Sequence changes in a 72-residue helical minibinder against a TetR family transcriptional regulator

The target was a TetR family transcriptional regulator from Micrococcales, of which the sequence shown may be a single domain.

Target sequence: MGVARVISEAGVAKATLYAHFSSKEDLVRAYLERQAERSEREIDSLERRGVHGGLLIRAVFDLAAAAAAQDWYAGCCFIAAAAEHLDDSGGISRVLADQRQSLLQRFDRCLDDSDPRSRDRIARQLMALLDGAKIASLEEGASAFDAVIPLVDLLATGTALAAPAEELRL

Starting binder sequence: NELLEKIEKIFEKIVKIARQIMALIEELEDGDDDDDDSEEIAEEIDDLIDQLMLLMIILLFYIEELEEEENQ

Here is the predicted structure of the unmutated complex.
């Protein structure tokens, strides 16, 4: 395909996309919203099949590892990182914030600790592990998730792993 | 040109996926039955739509880069 033809087809493609989406921001928002809804349906399906509590927490990490193995994963991560530059309306930020809050609430409901402050702390620790494993997986592949699994399993029992400096000294 | 090659490859993938979606839609219309097969086909279409949207976003980024080069 010659250079002139590629440039012409690129112009047609851009016009066609904007006939269906009002902006690049709207397309990115719609994509991220679909991904969030898909992830939520996958977790809901597991819960309906009887996966609960700490096993459901672990399943969230297993689903993330499976996603990290997909061909599209690096592109999806790039779009999420670039979303800040596109977020003029706040629509992208709201989708990402809703997804994050939904997952934190899911972790909270799965934890067997009666203290709401303890559950919130552990849920945020789990979120940090998930975030870190996703970032590491871009360099190491999906096996990066293997490193966090023992901590995920331990945290999922409601046991705090935050080691006070005193404990490490002992 | 490396950018033009990337754009061309994205076009090819988009066309291929669009054809796969259309073929699966025809399969849903022909298969009147059920639940398991139709649900699996619908899930496959949903996956392909996600891939298509991702490719469209990447294409827009490449087109914008190409336009910047033309304006330099």
């Amino acid at each position: 395909m010659g250079v002139a033809r590629v440039i012409s087809e690129a112009g047609v493609a851009k016009a066609t996309l904007y006939a269906h989406f009002s902006s690049k921001e709207d397309l990115v928002r719609a994509y991220l919203e679909r991904q969030a809804e898909r992830s939520e349906r996958e977790i809901d399906s597991l819960e309906r099949r009887g996966v609960h509590g700490g096993l459901l927490i672990r399943a969230v990490f297993d689903l993330a590892a499976a996603a990290a193995a997909q061909d599209w994963y690096a592109g999806c991560c790039f779009i999420a990182a670039a979303a800040e530059h596109l977020d003029d309306s706040g629509g992208i930020s709201r989708v990402l914030a809703d997804q994050r809050q939904s997952l934190l609430q899911r972790f909270d409901r799965c934890l067997d600790d009666s203290d709401p402050r303890s559950r919130d702390r552990i849920a945020r620790q789990l979120m940090a592990l998930l975030d870190g494993a996703k970032i590491a997986s871009l360099e190491e592949g999906a096996s990066a998730f293997d490193a966090v699994i023992p901590l995920v399993d331990l945290l999922a029992t409601g046991t705090a792993l935050a080691a006070p400096a005193e404990e490490l000294r002992l | 040109n490396e950018l033009l090659e990337k754009i061309e490859k994205i076009f090819e993938k988009i066309v291929k996926i669009a054809r796969q979606i259309m073929a699966l839609i025809e399969e849903l219309e022909d298969g009147d039955d059920d639940d398991d097969d139709s649900e699996e086909i619908a899930e496959e279409i949903d996956d392909l739509i996600d891939q298509l949207m991702l490719l469209m976003i990447i294409l827009l980024f490449y087109i914008e880069e190409l336009e910047e080069e033309e304006n330099q």

The structures and the effect of every sequence change were computed, not measured: both were inferred from a structure prediction model's own assessment of the interface.

The first mutant carried lysine in place of Val15 and serine in place of Asp50. Val15, on the binder's first helix, had no steady contact with the target; Asp50, on the second helix, formed salt bridges with the target's Arg34 and Arg38. This mutant was a better predicted binder and became the parent sequence. Lys15 still touched nothing steadily, while Ser50 hydrogen-bonded to the target's Arg34, Gln35 and Arg38. Perhaps a small polar side chain was enough here, because the binder's Asp46 and Asp47 already supplied negative charge.

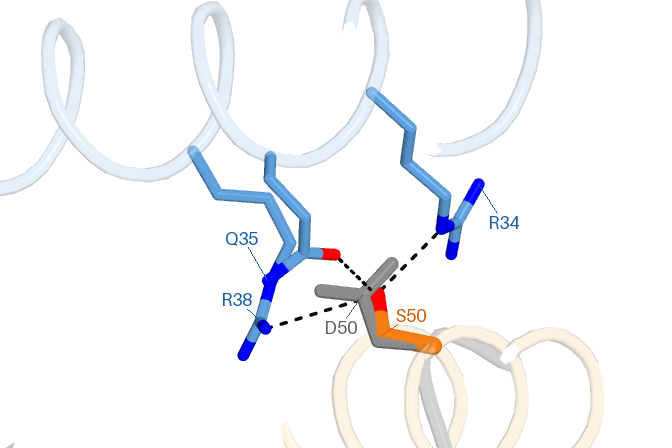
Serine in place of the binder's Asp50, with the old side chain in gray, the new one in orange and the target's Arg34, Gln35 and Arg38 in blue. These views use one predicted model apiece and draw its polar contacts as dashes; a bond that most other predictions lack is treated as absent in the text.

The second mutant combined four substitutions on the second helix: glutamine in place of Asp46, glutamate in place of Ser50, tryptophan in place of Met53 and aspartate in place of Glu64. Asp46 had formed salt bridges with the target's Arg34, Arg38 and Arg41, Met53 had rested against its Ala30 and Tyr31, and Glu64 had paired with its Lys24. The modelled interface deteriorated sharply, and the parent sequence was kept. Trp53 reached more of the target, including Phe21 and Leu27, and Asp64 paired with both Lys14 and Lys24, but Gln46 only grazed Arg41. The loss of charge at position 46 may have outweighed the added contacts.

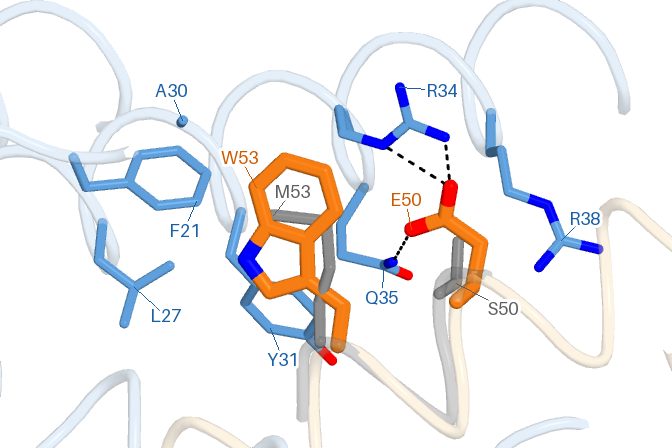
Tryptophan in place of the binder's Met53 and glutamate in place of Ser50, near the target's Phe21, Leu27, Ala30, Tyr31, Arg34, Gln35 and Arg38.

Next came glutamine in place of Leu59 and alanine in place of Leu60, neighbours on the second helix. Leu59 had made only slight contact with the target's Ala13, whereas Leu60 had lain against its Leu17, Tyr18 and Lys24. This was a far poorer predicted binder, and the parent sequence stood. Ala60 kept only Lys24, and Gln59 touched nothing steadily. Alanine was probably too short to fill the space leucine had occupied.

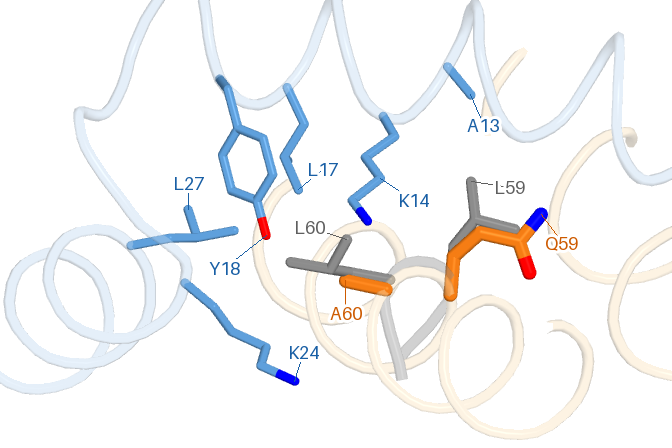
Alanine in place of the binder's Leu60 and glutamine in place of Leu59, near the target's Ala13, Lys14, Leu17, Tyr18, Lys24 and Leu27.

The fourth mutant had proline in place of Ile7, asparagine in place of Lys15, valine in place of Ile57 and arginine in place of Glu70. On the first helix, Ile7 had touched the target's Val6; on the second, Ile57 had sat among its Leu27, Val28, Tyr31 and Ile79, and Glu70 had brushed its Ile7. A large loss in binding was predicted, and the parent sequence was retained. Pro7 lost its contact, as did the binder's Leu4 and Glu8 nearby, and Val57 no longer reached Tyr31. Proline fits poorly within a helix, which may explain the losses around position 7.

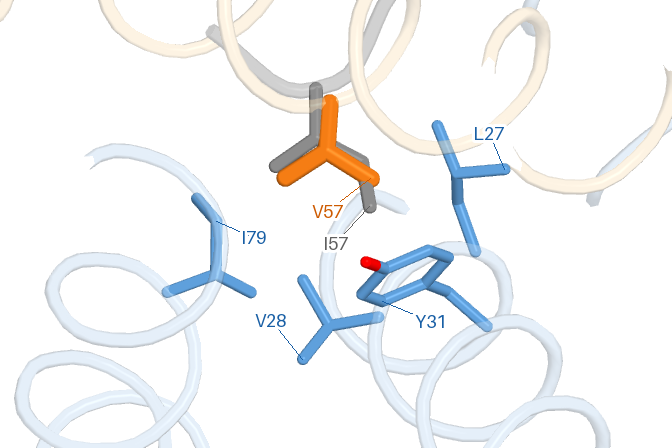
Valine in place of the binder's Ile57, near the target's Leu27, Val28, Tyr31 and Ile79.

In the fifth mutant, lysine took the place of Glu8 on the first helix and isoleucine the place of Met56 on the second. Glu8 had lain against the target's Met1, and Met56 against its Leu17. The pair was predicted to diminish binding, and the parent sequence was unchanged. Yet Lys8 gained a hydrogen bond to the backbone of Met1 and a contact with Val6, and Ile56 still met Leu17. The contacts at the substituted positions therefore do not explain the loss.

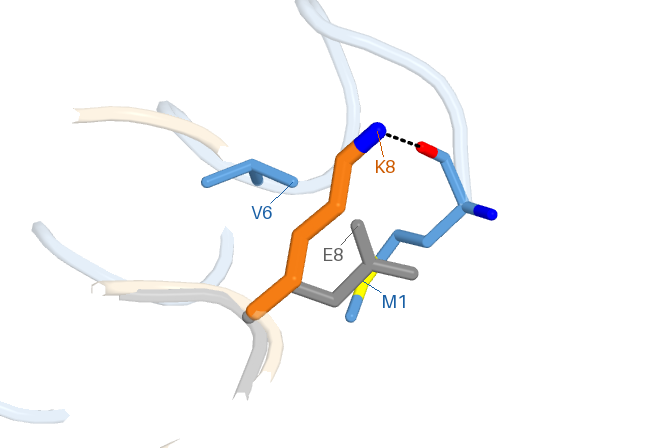
Lysine in place of the binder's Glu8, near the target's Met1 and Val6.

The sixth mutant placed valine at Lys15, which had no steady contact, and phenylalanine at Ile57, which had touched the target's Leu27, Val28, Tyr31 and Ile79. It was a far poorer predicted binder, so the parent sequence carried on. Phe57 met more residues, adding Lys24, Phe78 and Ala82, but left Tyr31. Elsewhere, the binder's Ile7 lost Val6 and Asp46 lost its salt bridge with Arg38. The larger ring may have disturbed the fit around it.

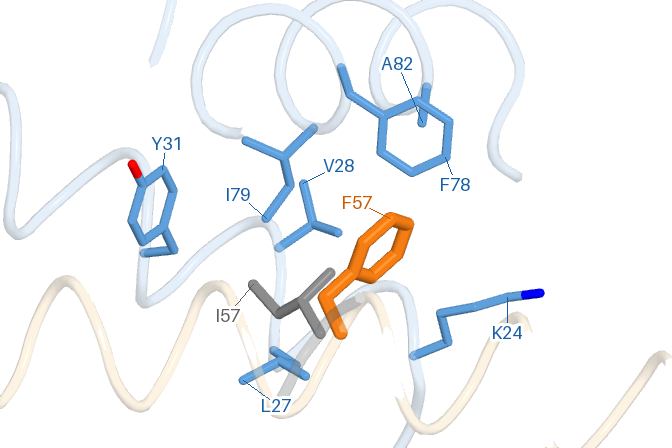
Phenylalanine in place of the binder's Ile57, near the target's Lys24, Leu27, Val28, Tyr31, Phe78, Ile79 and Ala82.

Leucine in place of Phe11 and arginine in place of Gln51 followed. Phe11, on the first helix, had lain against the target's Glu9 and Ala13; Gln51, on the second, had no steady contact. The modelled interface improved, and this mutant became the new parent sequence. Leu11 rested against Glu9 and Ala10, Arg51 formed a salt bridge with the target's Asp71, and the binder's Lys15 now paired with Glu9. These new charge pairs probably helped, though the two substitutions were not separated.

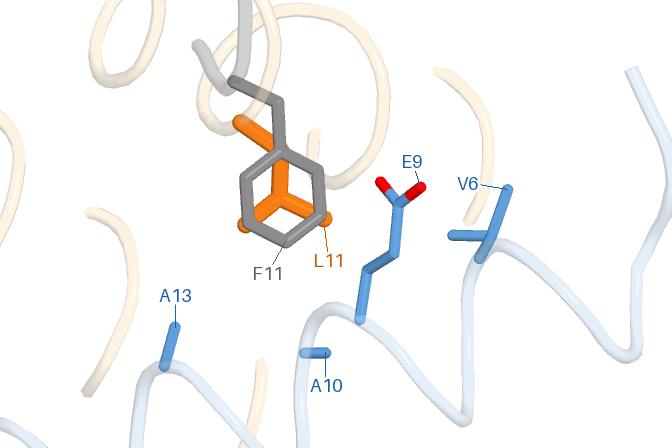
Leucine in place of the binder's Phe11, near the target's Val6, Glu9, Ala10 and Ala13.

The eighth mutant joined lysine in place of Glu8, glutamine in place of Asp46, phenylalanine in place of Leu59 and tryptophan in place of Leu60. In the parent, Glu8 touched the target's Met1 and Val6, Asp46 paired with its three arginines (34, 38 and 41), Leu59 grazed Ala13, and Leu60 lay against Leu17, Tyr18 and Lys24. Predicted binding fell a long way, and the parent sequence was kept. Both aromatic residues gained contacts, Phe59 with Ala10, Ala13, Lys14 and Leu17, and Trp60 with Phe21, Ser23 and Leu27. Gln46 kept hydrogen bonds to Arg34 but no salt bridges. Lost charge and excess bulk are both plausible causes.

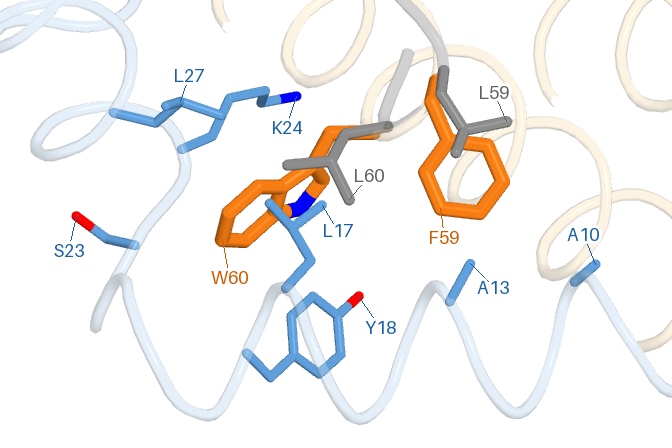
Tryptophan in place of the binder's Leu60 and phenylalanine in place of Leu59, near the target's Ala10, Ala13, Leu17, Tyr18, Ser23, Lys24 and Leu27.

Methionine in place of Ile14 and glutamate in place of Asp46 were tried together. Ile14, on the first helix, had no steady contact; Asp46 held the target's Arg34, Arg38 and Arg41 by salt bridges, and its backbone hydrogen-bonded to Arg34. The result was a poorer predicted binder, and the parent sequence remained. Glu46 kept the backbone hydrogen bond but paired only with Arg34. The longer acid, though equally charged, may suit this cluster less well.

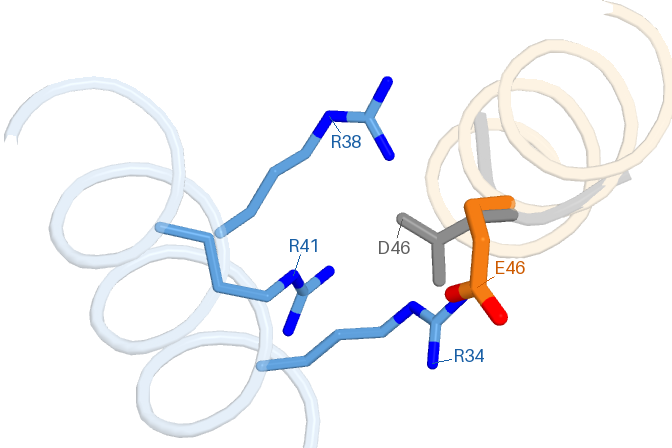
Glutamate in place of the binder's Asp46, near the target's Arg34, Arg38 and Arg41.

The tenth mutant repeated glutamate in place of Asp46, now with threonine in place of Ile49, which had lain against the target's Arg34. There was a predicted loss in binding, and the parent sequence stayed. Thr49 still touched Arg34, while Glu46 kept its backbone hydrogen bond there and a salt bridge with Arg41 alone. Fewer charge pairs at position 46 are again the likeliest reason.

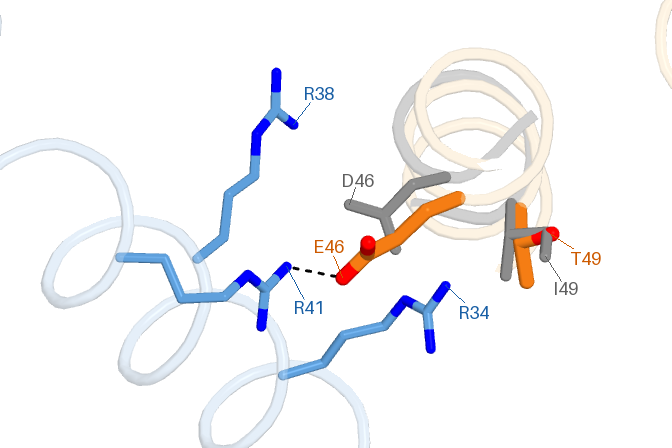
Glutamate in place of the binder's Asp46 and threonine in place of Ile49, near the target's Arg34, Arg38 and Arg41.

Valine in place of Arg51 and glutamine in place of Ile63 made up the next mutant. Arg51 had formed the salt bridge with the target's Asp71, and Ile63 had rested against its Ala10 and Lys14. Binding was predicted to be greatly diminished, and the parent sequence was retained. Val51 touched nothing steadily; Gln63 kept both neighbours and gained a hydrogen bond to the backbone of Ala10. The lost charge pair may have contributed, since valine cannot replace it.

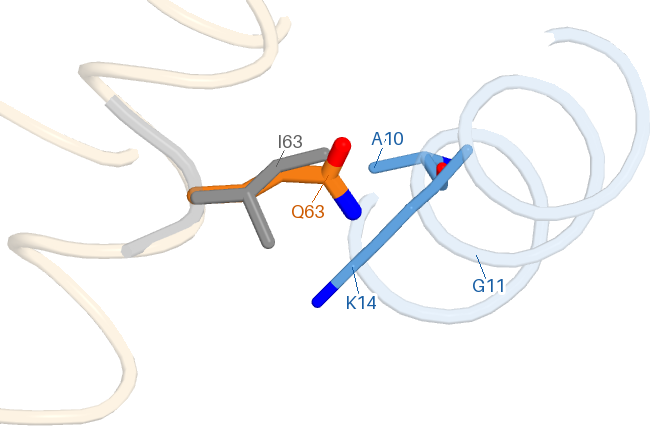
Glutamine in place of the binder's Ile63, near the target's Ala10, Gly11 and Lys14.

The twelfth mutant carried tyrosine in place of Leu4, glutamine in place of Ser50, threonine in place of Ile58 and valine in place of Ile63. Leu4 had touched the target's Val3, Ser50 had hydrogen-bonded to Arg34, Gln35 and Arg38, Ile58 had no steady contact, and Ile63 had met Ala10 and Lys14. Predicted binding was essentially unchanged, and the parent sequence was not replaced. Tyr4 added the target's Ile7, and Gln50 added a hydrogen bond to the backbone of Tyr31, but Val63 met its neighbours only lightly. Gains and losses may have cancelled.

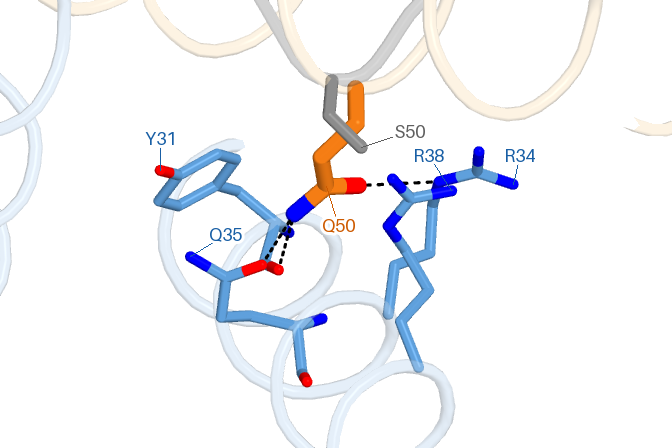
Glutamine in place of the binder's Ser50, near the target's Tyr31, Arg34, Gln35 and Arg38.

Tyrosine in place of Leu54 was then paired with tryptophan in place of Glu67. Leu54 had lain against the target's Tyr31 and Gly75, and Glu67 had formed a salt bridge with its Lys14. This mutant was a poorer predicted binder, leaving the parent sequence in place. Tyr54 kept its contacts and added Ile79, but Trp67 had none. Loss of the charge pair with Lys14 is a plausible cause.

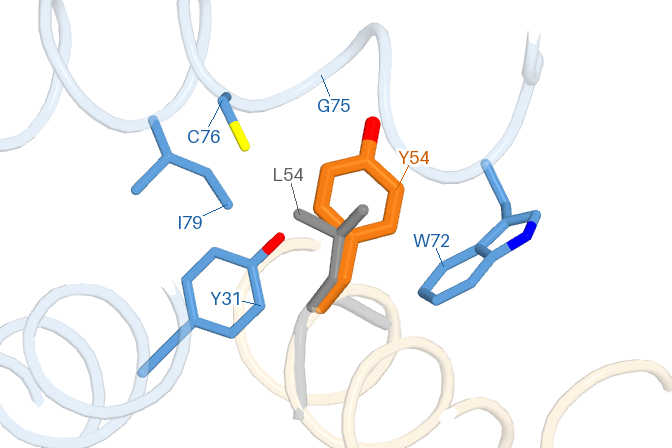
Tyrosine in place of the binder's Leu54, near the target's Tyr31, Trp72, Gly75, Cys76 and Ile79.

The fourteenth mutant had serine in place of Asp46, the residue facing the three target arginines, and phenylalanine in place of Ile49, which lay against Arg34. The modelled interface deteriorated, and the parent sequence was kept. Ser46 retained hydrogen bonds to Arg34 but no salt bridges, and Phe49 touched Arg34 much as before. An uncharged side chain probably served the arginines less well.

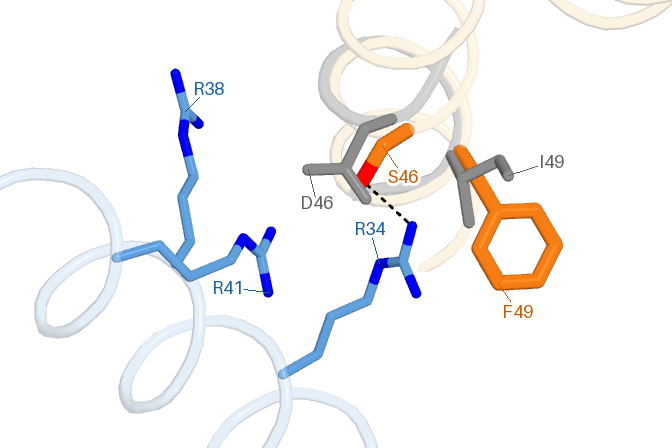
Serine in place of the binder's Asp46 and phenylalanine in place of Ile49, near the target's Arg34, Arg38 and Arg41.

Serine in place of Ile49 and isoleucine in place of Met56 came next; the old residues had touched the target's Arg34 and Leu17, respectively. The predicted loss was large, and the parent sequence stood. Ser49 only skimmed Arg34, perhaps because it is smaller, while Ile56 still met Leu17. These modest changes do not fully account for so large a drop.

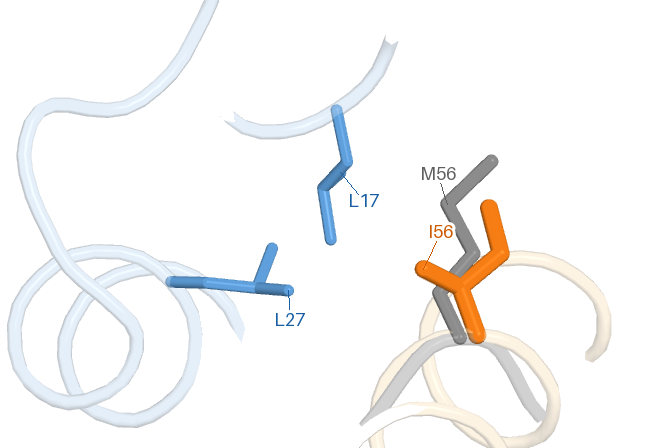
Isoleucine in place of the binder's Met56, near the target's Leu17 and Leu27.

The sixteenth mutant made four substitutions on the second helix: threonine in place of Asp47, Ile49 and Phe61, and glycine in place of Met56. Asp47 had formed a salt bridge with the target's Arg38, Ile49 had touched Arg34, Met56 had touched Leu17, and Phe61 had lain against Lys24, Ile79 and Ala82. Together they were predicted to boost binding, and this mutant became the parent sequence. Thr47 and Thr61 hydrogen-bonded to Arg38 and Lys24, Thr49 still met Arg34, and Gly56 made only slight contact. The binder's Met53 now reached Phe21 and Leu27, and its Leu54 reached Trp72. Less bulk nearby may have allowed this, but no single substitution can be credited.

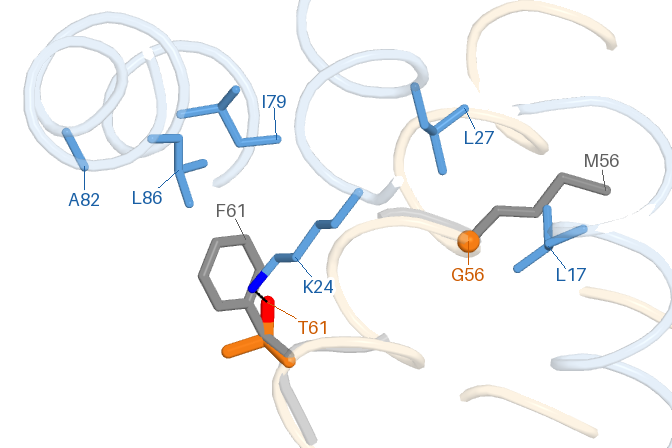
Threonine in place of the binder's Phe61 and glycine in place of Met56, near the target's Leu17, Lys24, Leu27, Ile79, Ala82 and Leu86.

Tyrosine in place of Glu43 and phenylalanine in place of Leu60 were then combined. Glu43 had formed a salt bridge with the target's Arg38, and Leu60 had lain against Lys14, Leu17, Tyr18 and Lys24. This was a much poorer predicted binder, and the parent sequence was unchanged. Tyr43 merely grazed Arg38 and Glu42, while Phe60 exchanged Lys14 for Leu27. The lost charge pair and the bulkier ring could each have contributed.

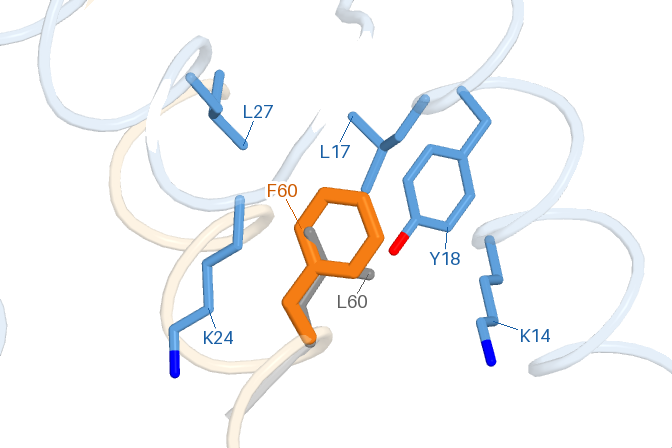
Phenylalanine in place of the binder's Leu60, near the target's Lys14, Leu17, Tyr18, Lys24 and Leu27.

The eighteenth mutant set glutamate in place of Asp46, with its three arginine partners, beside leucine in place of Ile63, which touched the target's Ala10 and Lys14. Predicted binding stayed about level, and the parent sequence was not replaced. Leu63 kept both contacts, and Glu46 kept its backbone hydrogen bond to Arg34 and a salt bridge with Arg41. Retained negative charge and a similar greasy side chain may explain the small effect.

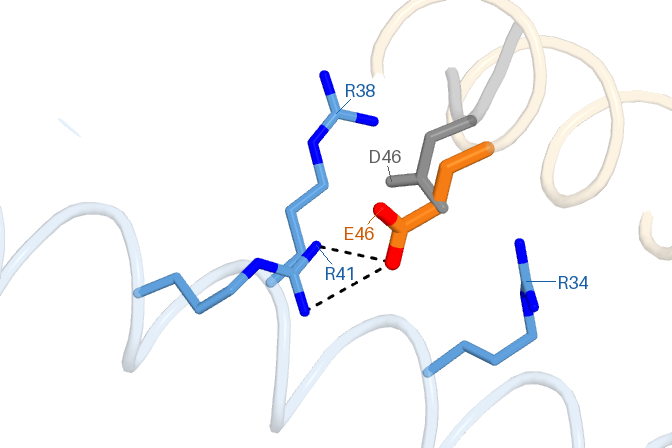
Glutamate in place of the binder's Asp46, near the target's Arg34, Arg38 and Arg41.

The best design overall was therefore the sixteenth mutant, a far better predicted binder than the starting sequence. It differed by lysine at 15, leucine at 11, threonine at 47, 49 and 61, serine at 50, arginine at 51 and glycine at 56.

Best binder sequence: NELLEKIEKILEKIKKIARQIMALIEELEDGDDDDDDSEEIAEEIDTLTSRLMLLGIILLTYIEELEEEENQ

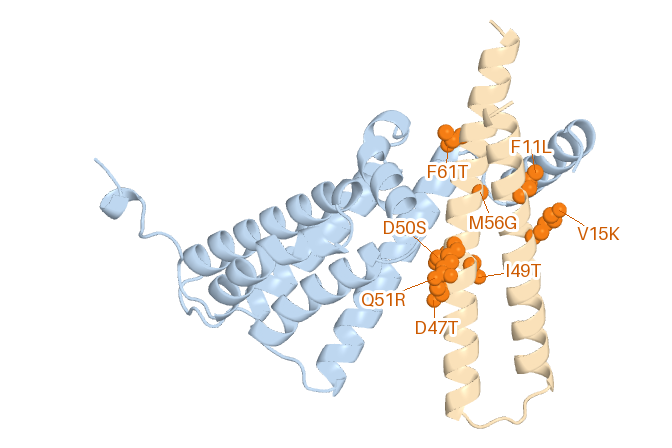
The whole final complex, with the target in pale blue, the binder in pale orange and the side chains that differ from the start as orange spheres.

Taken together, the predictions favor a binder whose second helix offers medium-sized greasy side chains to the target's Leu17, Leu27, Val28, Tyr31, Trp72 and Ile79. Binder residues Met53, Leu54, Ile57 and Leu60 filled this role. At 57, both valine and phenylalanine appeared in much poorer mutants; at 60, so did alanine, phenylalanine and tryptophan. More contacts did not guarantee a better prediction, although other substitutions were always present. Position 63 seemed to accept isoleucine, valine or leucine, while glutamine appeared only in a much poorer mutant that also lost Arg51.

Around the target's Arg34, Arg38 and Arg41, the predictions favor an acid at binder position 46. Glutamine and serine there appeared only in poorer mutants; glutamate appeared in two poorer mutants and one that was level, so aspartate is the safer choice. Small polar residues were compatible with improvement at 47, 49 and 50, although threonine at 49 also appeared in a poorer mutant. Glutamate at 43, 64 and 67 suits the target's Arg38, Lys24 and Lys14, respectively, and Lys15 can pair with the target's Glu9.

The predictions advise against proline at position 7, and against giving up charge pairs for aromatic bulk at 43 or 67. Lysine at 8 and isoleucine at 56 each appeared twice, only in poorer mutants, but never alone, so the case against them remains tentative. Glycine at 56 and threonine at 61 are supported only as part of the group of four in which they arose.